Researcher: The target is the BLOC-1-related complex subunit 6 C-terminal helix domain-containing protein from Mesangiospermae: MKEKDLIRAVEIVERDSIAIAESFASLFSSLRTSLSQVTSRSVDHVQCFSDAAGRLQESALDSATKGNLYVNSCLRLNEEMRGIDTLAMQLKVLRRNVDALDTAVNSLVRLP

The starting minibinder is: DDIEVVKKAFKGLKKEMKALLEQVVKILEKAKDNADNPRIKARLEAAIGIFEAIIEVLKDDDADPDDIVDIVEEYIEDLKSLS

Folding the sequences together gives this model.
């Protein structure tokens, strides 16, 4: 196997590995944000009950607003599940390209 | 709980990515040790460096995800200088 073919195989594995690492970084950031928003809304909901004792109209509007934010955070978590499925497929492709790299390297060094 | 399902799936994929990159480093070190061309050796060493850096970020649960982006950007600049 020519050294050009080895370098090409390395380039493909690098490209795919970097793209997957970037996808992990994006999902880490999105998941951290979504979890923080869910936790913050739970605290705000308790505070909303405390504040509602004096103001019925403001309390009802505030409770409805926080409910909508909670649902939107749950919808974002569903979108992140789709991103996890994409990551799983990308890792399957990476596994295949790593096997190809291993074959290329073994051919270069003539290992059994 | 949907949150825990997402966290568990993501953690599993992160662990799998780490294991695959550790295999890549082992394969590339074998290739580097057997390459005669110094330019090929340098290219393989640069590739090993990027994969080891990504592995370290994947090990650390407290790591800033933006560090992966910074590592990738620095690596791409280094490759351009080798061309």
């Amino acid at each position: 196997m020519k050294e050009k073919d080895l370098i090409r195989a390395v380039e493909i594995v690098e490209r795919d590995s970097i793209a997957i690492a970037e996808s992990f970084a994006s999902l880490f950031s999105s998941l951290r944000t979504s979890l923080s928003q869910v936790t913050s809304r739970s605290v705000d909901h308790v505070q909303c009950f405390s504040d509602a004792a004096g103001r019925l109209q403001e309390s009802a509007l505030d409770s409805a607003t926080k409910g909508n934010l909670y649902v939107n955070s749950c919808l974002r978590l569903n979108e992140e599940m789709r991103g996890i499925d994409t990551l799983a497929m990308q890792l399957k492709v990476l596994r295949r390209n790593v096997d190809a790299l291993d074959t290329a390297v073994n051919s270069l060094v003539r290992l059994p | 709980d949907d949150i825990e399902v997402v966290k568990k799936a993501f953690k599993g994929l992160k662990k799998e990515m780490k294991a695959l990159l550790e295999q890549v480093v082992k394969i590339l070190e074998k290739a580097k040790d057997n390459a005669d061309n110094p330019r090929i050796k340098a290219r393989l060493e640069a590739a090993i460096g990027i994969f080891e850096a990504i592995i370290e970020v994947l090990k650390d649960d407290d790591a800033d995800p933006d560090d992966i982006v910074d590592i990738v950007e620095e690596y791409i600049e280094d490759l351009k200088s080798l061309s």

Modeller: Every structure and outcome here is a prediction rather than a measurement.

Researcher: The first trial changes the binder's E to T at position 16 and R to H at position 43. How does binding compare with the start?

Modeller: It is predicted to weaken. E16, in helix 1, forms a salt bridge with target R95, while R43, in helix 2, pairs with target E14 and rests on I7. The variant has no reliable pose. Losing the charge pairs may explain this, but the two effects cannot be separated.

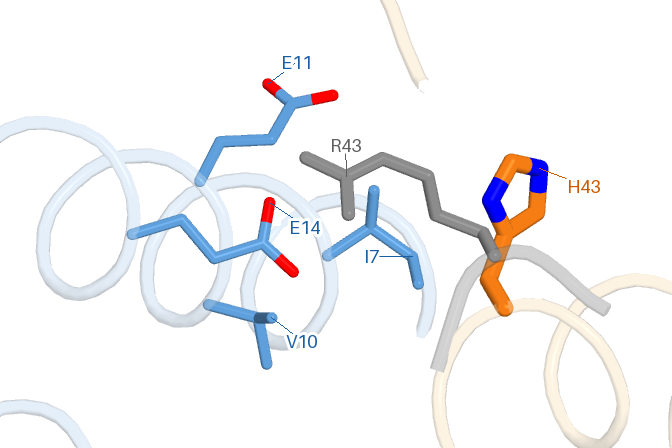
R to H at position 43, with the old side chain gray, the new one orange and target I7, V10, E11 and E14 blue. Only one of the repeated predictions is pictured each time, with dashes for its possible hydrogen bonds; a bond that most other predictions lack is treated as absent in the text.

Researcher: A to I at position 47: gain, loss or wash?

Modeller: A predicted loss. This helix 2 alanine grazes target V10 and E14. The variant's placement is uncertain, but a branched side chain may need more room than is available.

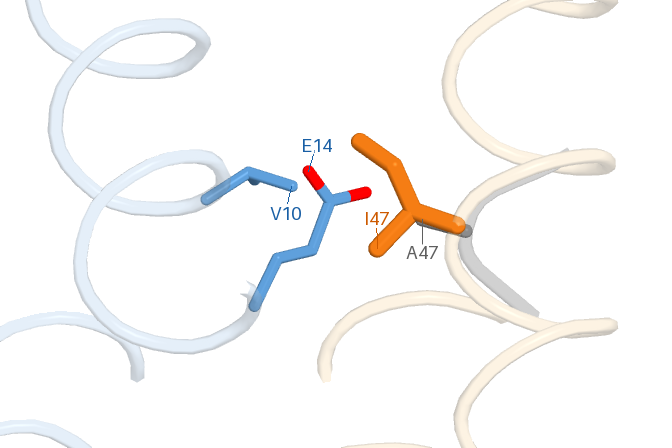
A to I at position 47, overlaid on the earlier pose beside target V10 and E14.

Researcher: Were the binder to carry R to I at position 43 alone, how would it fare?

Modeller: Likely worse, with no dependable pose. Isoleucine might suit target I7, but it cannot replace arginine's salt bridge to E14, which suggests the charge matters.

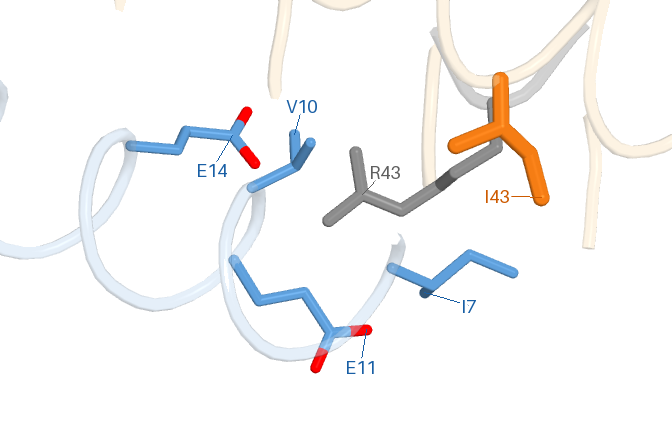
R to I at position 43, near target I7, V10, E11 and E14.

Researcher: What happens with I to P at position 3?

Modeller: Predicted binding improves, and this becomes the working design. Isoleucine lies against target L35, whereas proline finds no consistent partner. Binder M17 gains target L94, and binder I68 leaves target A21. Proline often suits a helix's first turn, as here, but the contacts do not clearly explain the gain.

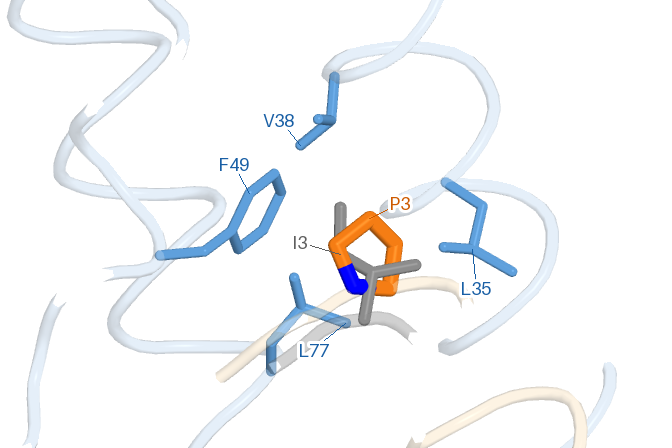
I to P at position 3, with target L35, V38, F49 and L77.

Researcher: Would L to K at position 13 beat the working design?

Modeller: No, it is expected to fall far short. This helix 1 leucine nestles among target F24, I84, L87, A88 and L91. Lysine yields no trustworthy pose, probably because burying a charge among nonpolar side chains is costly.

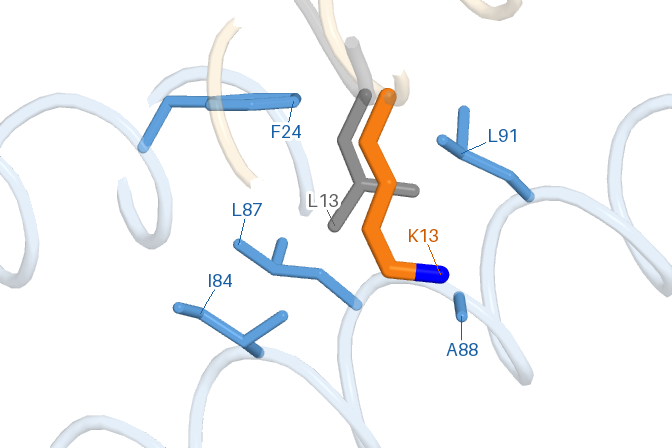
L to K at position 13, overlaid on the earlier pose among target F24, I84, L87, A88 and L91.

Researcher: How does I to N at position 50 compare?

Modeller: Modelled binding is about the same, so isoleucine stays. From helix 2 it skims target E14 and I18, while asparagine skims only E14, and binder V6 loses target L31. So peripheral a position seems to tolerate a polar residue.

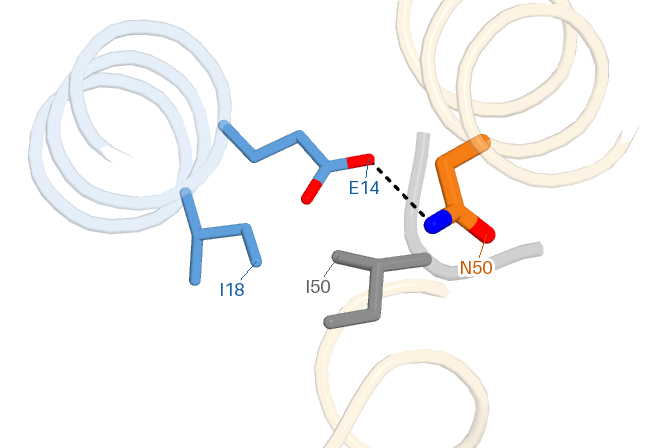
I to N at position 50, near target E14 and I18.

Researcher: Is M to Q at position 17 a gain, a loss or a wash?

Modeller: A large predicted loss. Methionine reaches from helix 1 to target S17, I20, F24, L91 and L94. Glutamine is similar in size but gives no reliable pose, and its amide probably lacks hydrogen-bond partners in this mostly oily pocket.

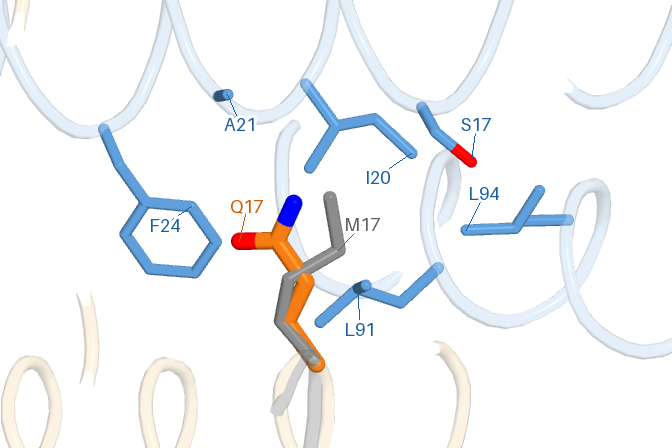
M to Q at position 17, among target S17, I20, F24, L91 and L94.

Researcher: How would the binder fare with L to I at position 20, R to D at position 43 and I to V at position 50?

Modeller: Far worse, by prediction, and its placement is unresolved. Binder L20 normally meets target L94 and R95, while binder I50 makes only light contact. Aspartate at 43 would swap attraction to target E14 for repulsion. That is a plausible cause, though this trial does not isolate it.

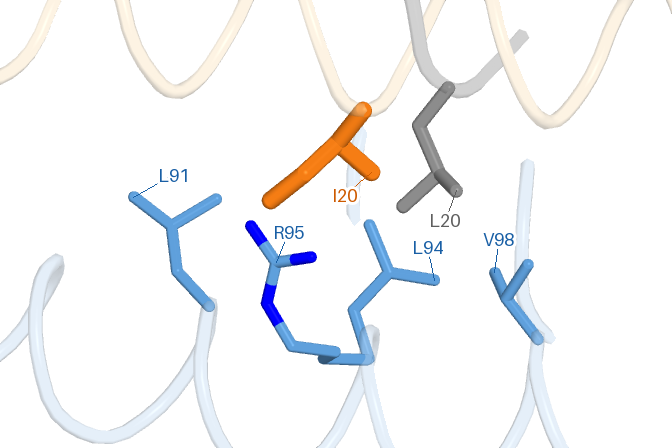
L to I at position 20, near target L91, L94, R95 and V98.

Researcher: What happens with F to L at position 10, K to A at position 14 and I to L at position 68?

Modeller: Computed binding improves, and all three carry forward. In helix 1, L10 keeps target F24, L27 and F28 and trades L31 for I84, which binder L13 releases. A14 sits against target F24, which lysine only brushes. In helix 3, L68 gains a light touch on target F28. The fit around these aromatic rings may be better, but no single substitution earns the credit.

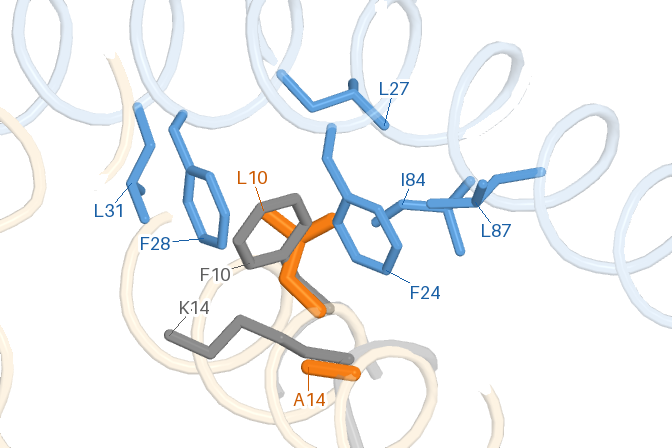
F to L at position 10 and K to A at position 14, with target F24, L27, F28, L31 and I84.

Researcher: Would D to N at position 1 beat that design?

Modeller: The prediction says yes, so it is kept. Aspartate at the binder's tip has no lasting contact, while asparagine brushes target L77, N78 and M81. Binder A47 also settles against target E14. A neutral side chain may approach the target more easily.

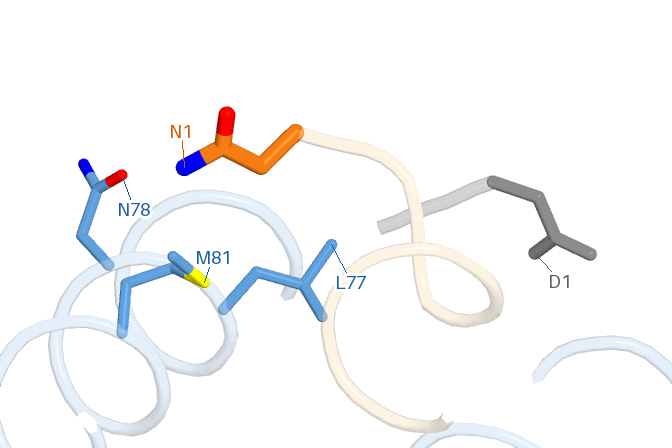
D to N at position 1, with the old binder overlaid on the new pose near target L77, N78 and M81.

Researcher: Describe binding with A to E at position 31 and V to I at position 69.

Modeller: It is predicted to be weaker. E31 keeps target V105 and adds L6, and I69 presses more fully on target A25, but binder K30 loses V105. Placing a carboxylate between hydrophobic residues may cost more than the added contact returns, though either substitution could be responsible.

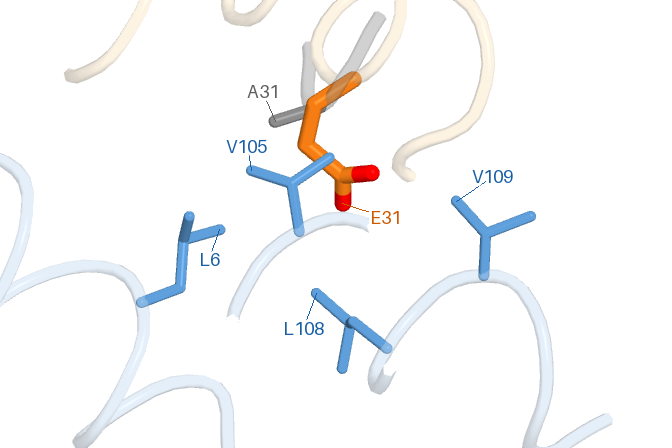
A to E at position 31, near target L6, V105, L108 and V109.

Researcher: N to W at position 34, N to R at position 37 and V to K at position 72: gain, loss or wash?

Modeller: A large computed loss. Position 34 leaves target V109 for E3, L6, I7 and V10, hydrogen-bonding to E3. Loop position 37 loses its faint touch on E3, and position 72 goes from resting on target E22 to grazing A21 and E22. New contacts appear, including a salt bridge from binder K30 to target D102, but binder L10, M17 and A31 lose target F28, F24 and V105 respectively. Together, the substitutions may pull helix 1 out of its seat.

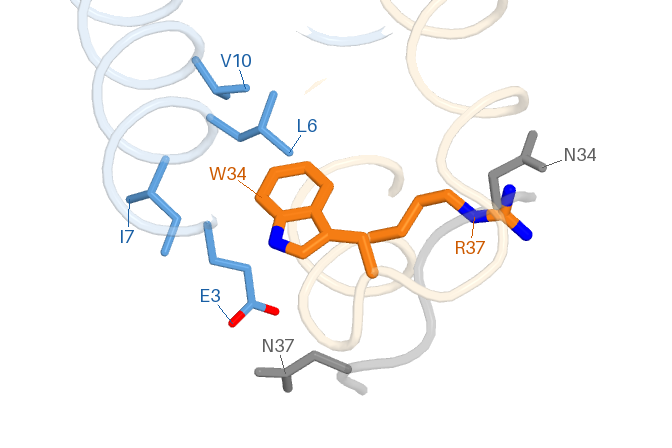
N to W at position 34 and N to R at position 37, with the old binder overlaid on the new pose near target E3, L6, I7 and V10.

Researcher: How would L to K at position 13 fare in the current working design?

Modeller: Again it is expected to do far worse, with no credible pose. Leucine occupies the same nonpolar pocket around target F24 and L91, and the intervening substitutions apparently do not make a charge acceptable there.

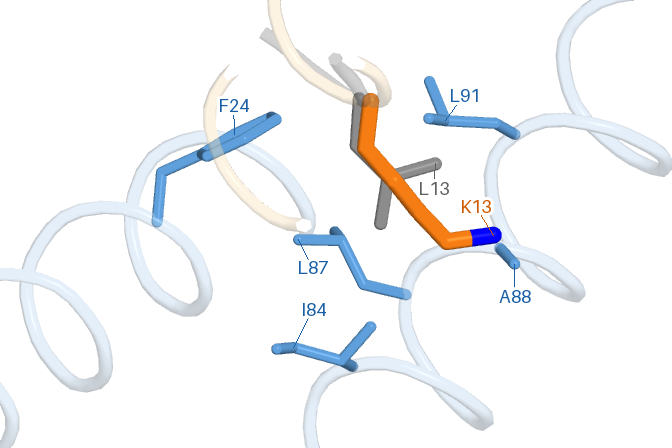
L to K at position 13, overlaid on the earlier pose beside target F24, I84, L87, A88 and L91.

Researcher: What happens with N to M at position 1, L to R at position 28 and K to V at position 30?

Modeller: Predicted binding deteriorates sharply, leaving the pose uncertain. Beforehand, N1 lightly meets target L77, N78 and M81, L28 lies against target L101, and K30 rests on target V105 and V109 while hydrogen-bonding to N106. Arginine would bring charge to a hydrophobic contact, and valine's side chain cannot hydrogen-bond, but each substitution's share is unknown.

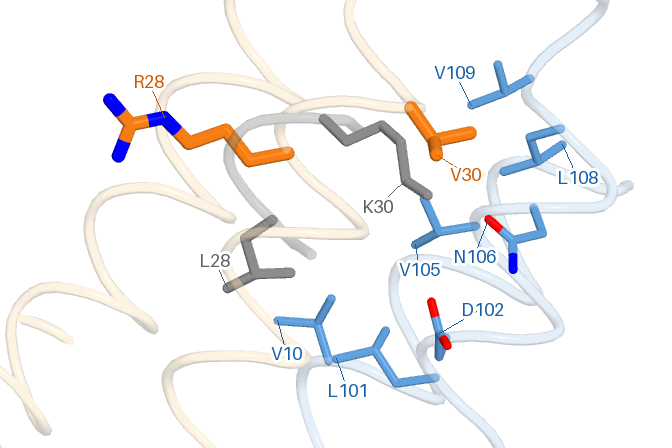
K to V at position 30 and L to R at position 28, overlaid on the earlier pose near target L101, V105, N106 and V109.

Researcher: Would A to V at position 46 beat the working design?

Modeller: Probably not. They are modelled as about even, so alanine stays. Neither side chain engages the target consistently from this helix 2 site, and binder V6 loses target I84 without evident cost.

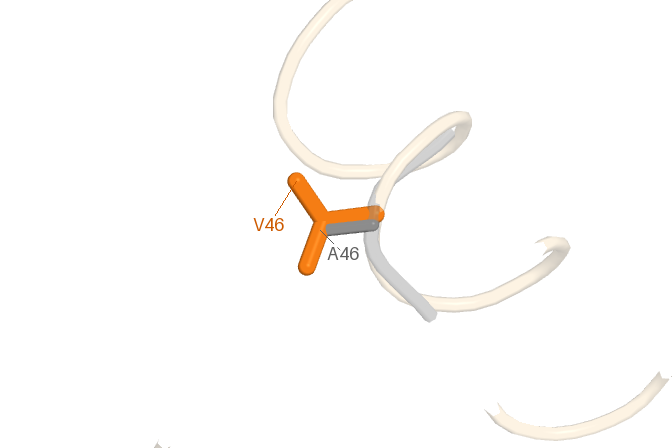
A to V at position 46, with no target residue close enough to draw.

Researcher: How does binding compare with A to L at position 9 and L to F at position 10?

Modeller: It is expected to be weaker. L9 keeps target I84 and adds M81, while F10 keeps target F24, L27 and F28 and adds L31. These extra contacts do not explain the decline, though two larger neighbours may crowd the interface.

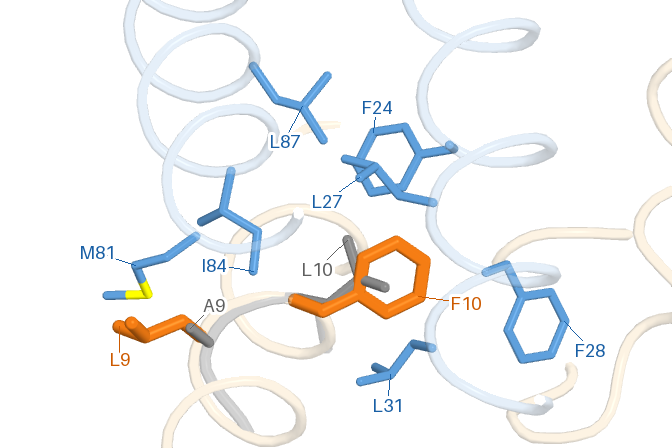
L to F at position 10 and A to L at position 9, with target F24, L27, F28, L31, M81 and I84.

Researcher: D to S at position 2 with A to P at position 63: gain, loss or wash?

Modeller: A large predicted gain, and both loop substitutions are kept. S2 brushes target L77, where aspartate has no regular partner. Alanine only grazes target F28 and R32, whereas P63 sits on F28 and its backbone hydrogen-bonds to R32. Binder V6 gains target E80, while binder Y75 loses its hydrogen bond to target E14. Proline may stiffen its loop, and serine may remove an unhelpful charge, but neither is tested alone.

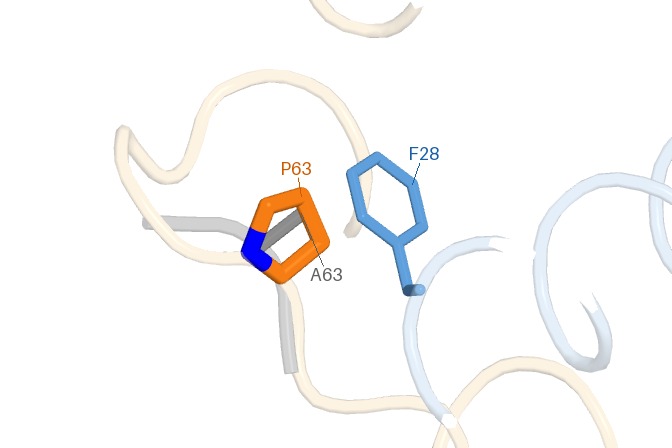
A to P at position 63, beside target F28.

Researcher: Which design is best overall?

Modeller: That one, which is predicted to bind far better than the start: NSPEVVKKALKGLAKEMKALLEQVVKILEKAKDNADNPRIKARLEAAIGIFEAIIEVLKDDDPDPDDLVDIVEEYIEDLKSLS

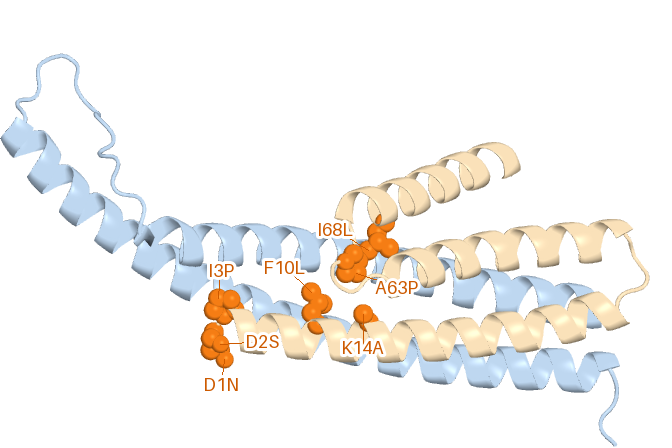
The final complex, with the target pale blue, the binder pale orange and side chains that differ from the start as orange spheres.

Researcher: What does this target want from a binder?

Modeller: The predictions favor a hydrophobic face on helix 1, with L10, L13, A14 and M17 around target F24, continuing through L20, V24, I27, L28 and A31 along target L94 to V105. Polar partners flank it: binder E16 with target R95, K30 with target N106, and R43 with target E14. They also favor uncharged N1, S2 and P3 near target L77 and N78, and a loop where P63 meets target F28 and D62 pairs with target R32. Binder positions 46 and 50 tolerate the single substitutions tried.

They argue against lysine at binder position 13, glutamine at 17, bulk at 47 and replacing R43. More tentatively, since these come from combined substitutions, they disfavor charge at 28 or 31 and larger side chains at 9, 10 or 34. Added contacts alone do not assure better predicted binding.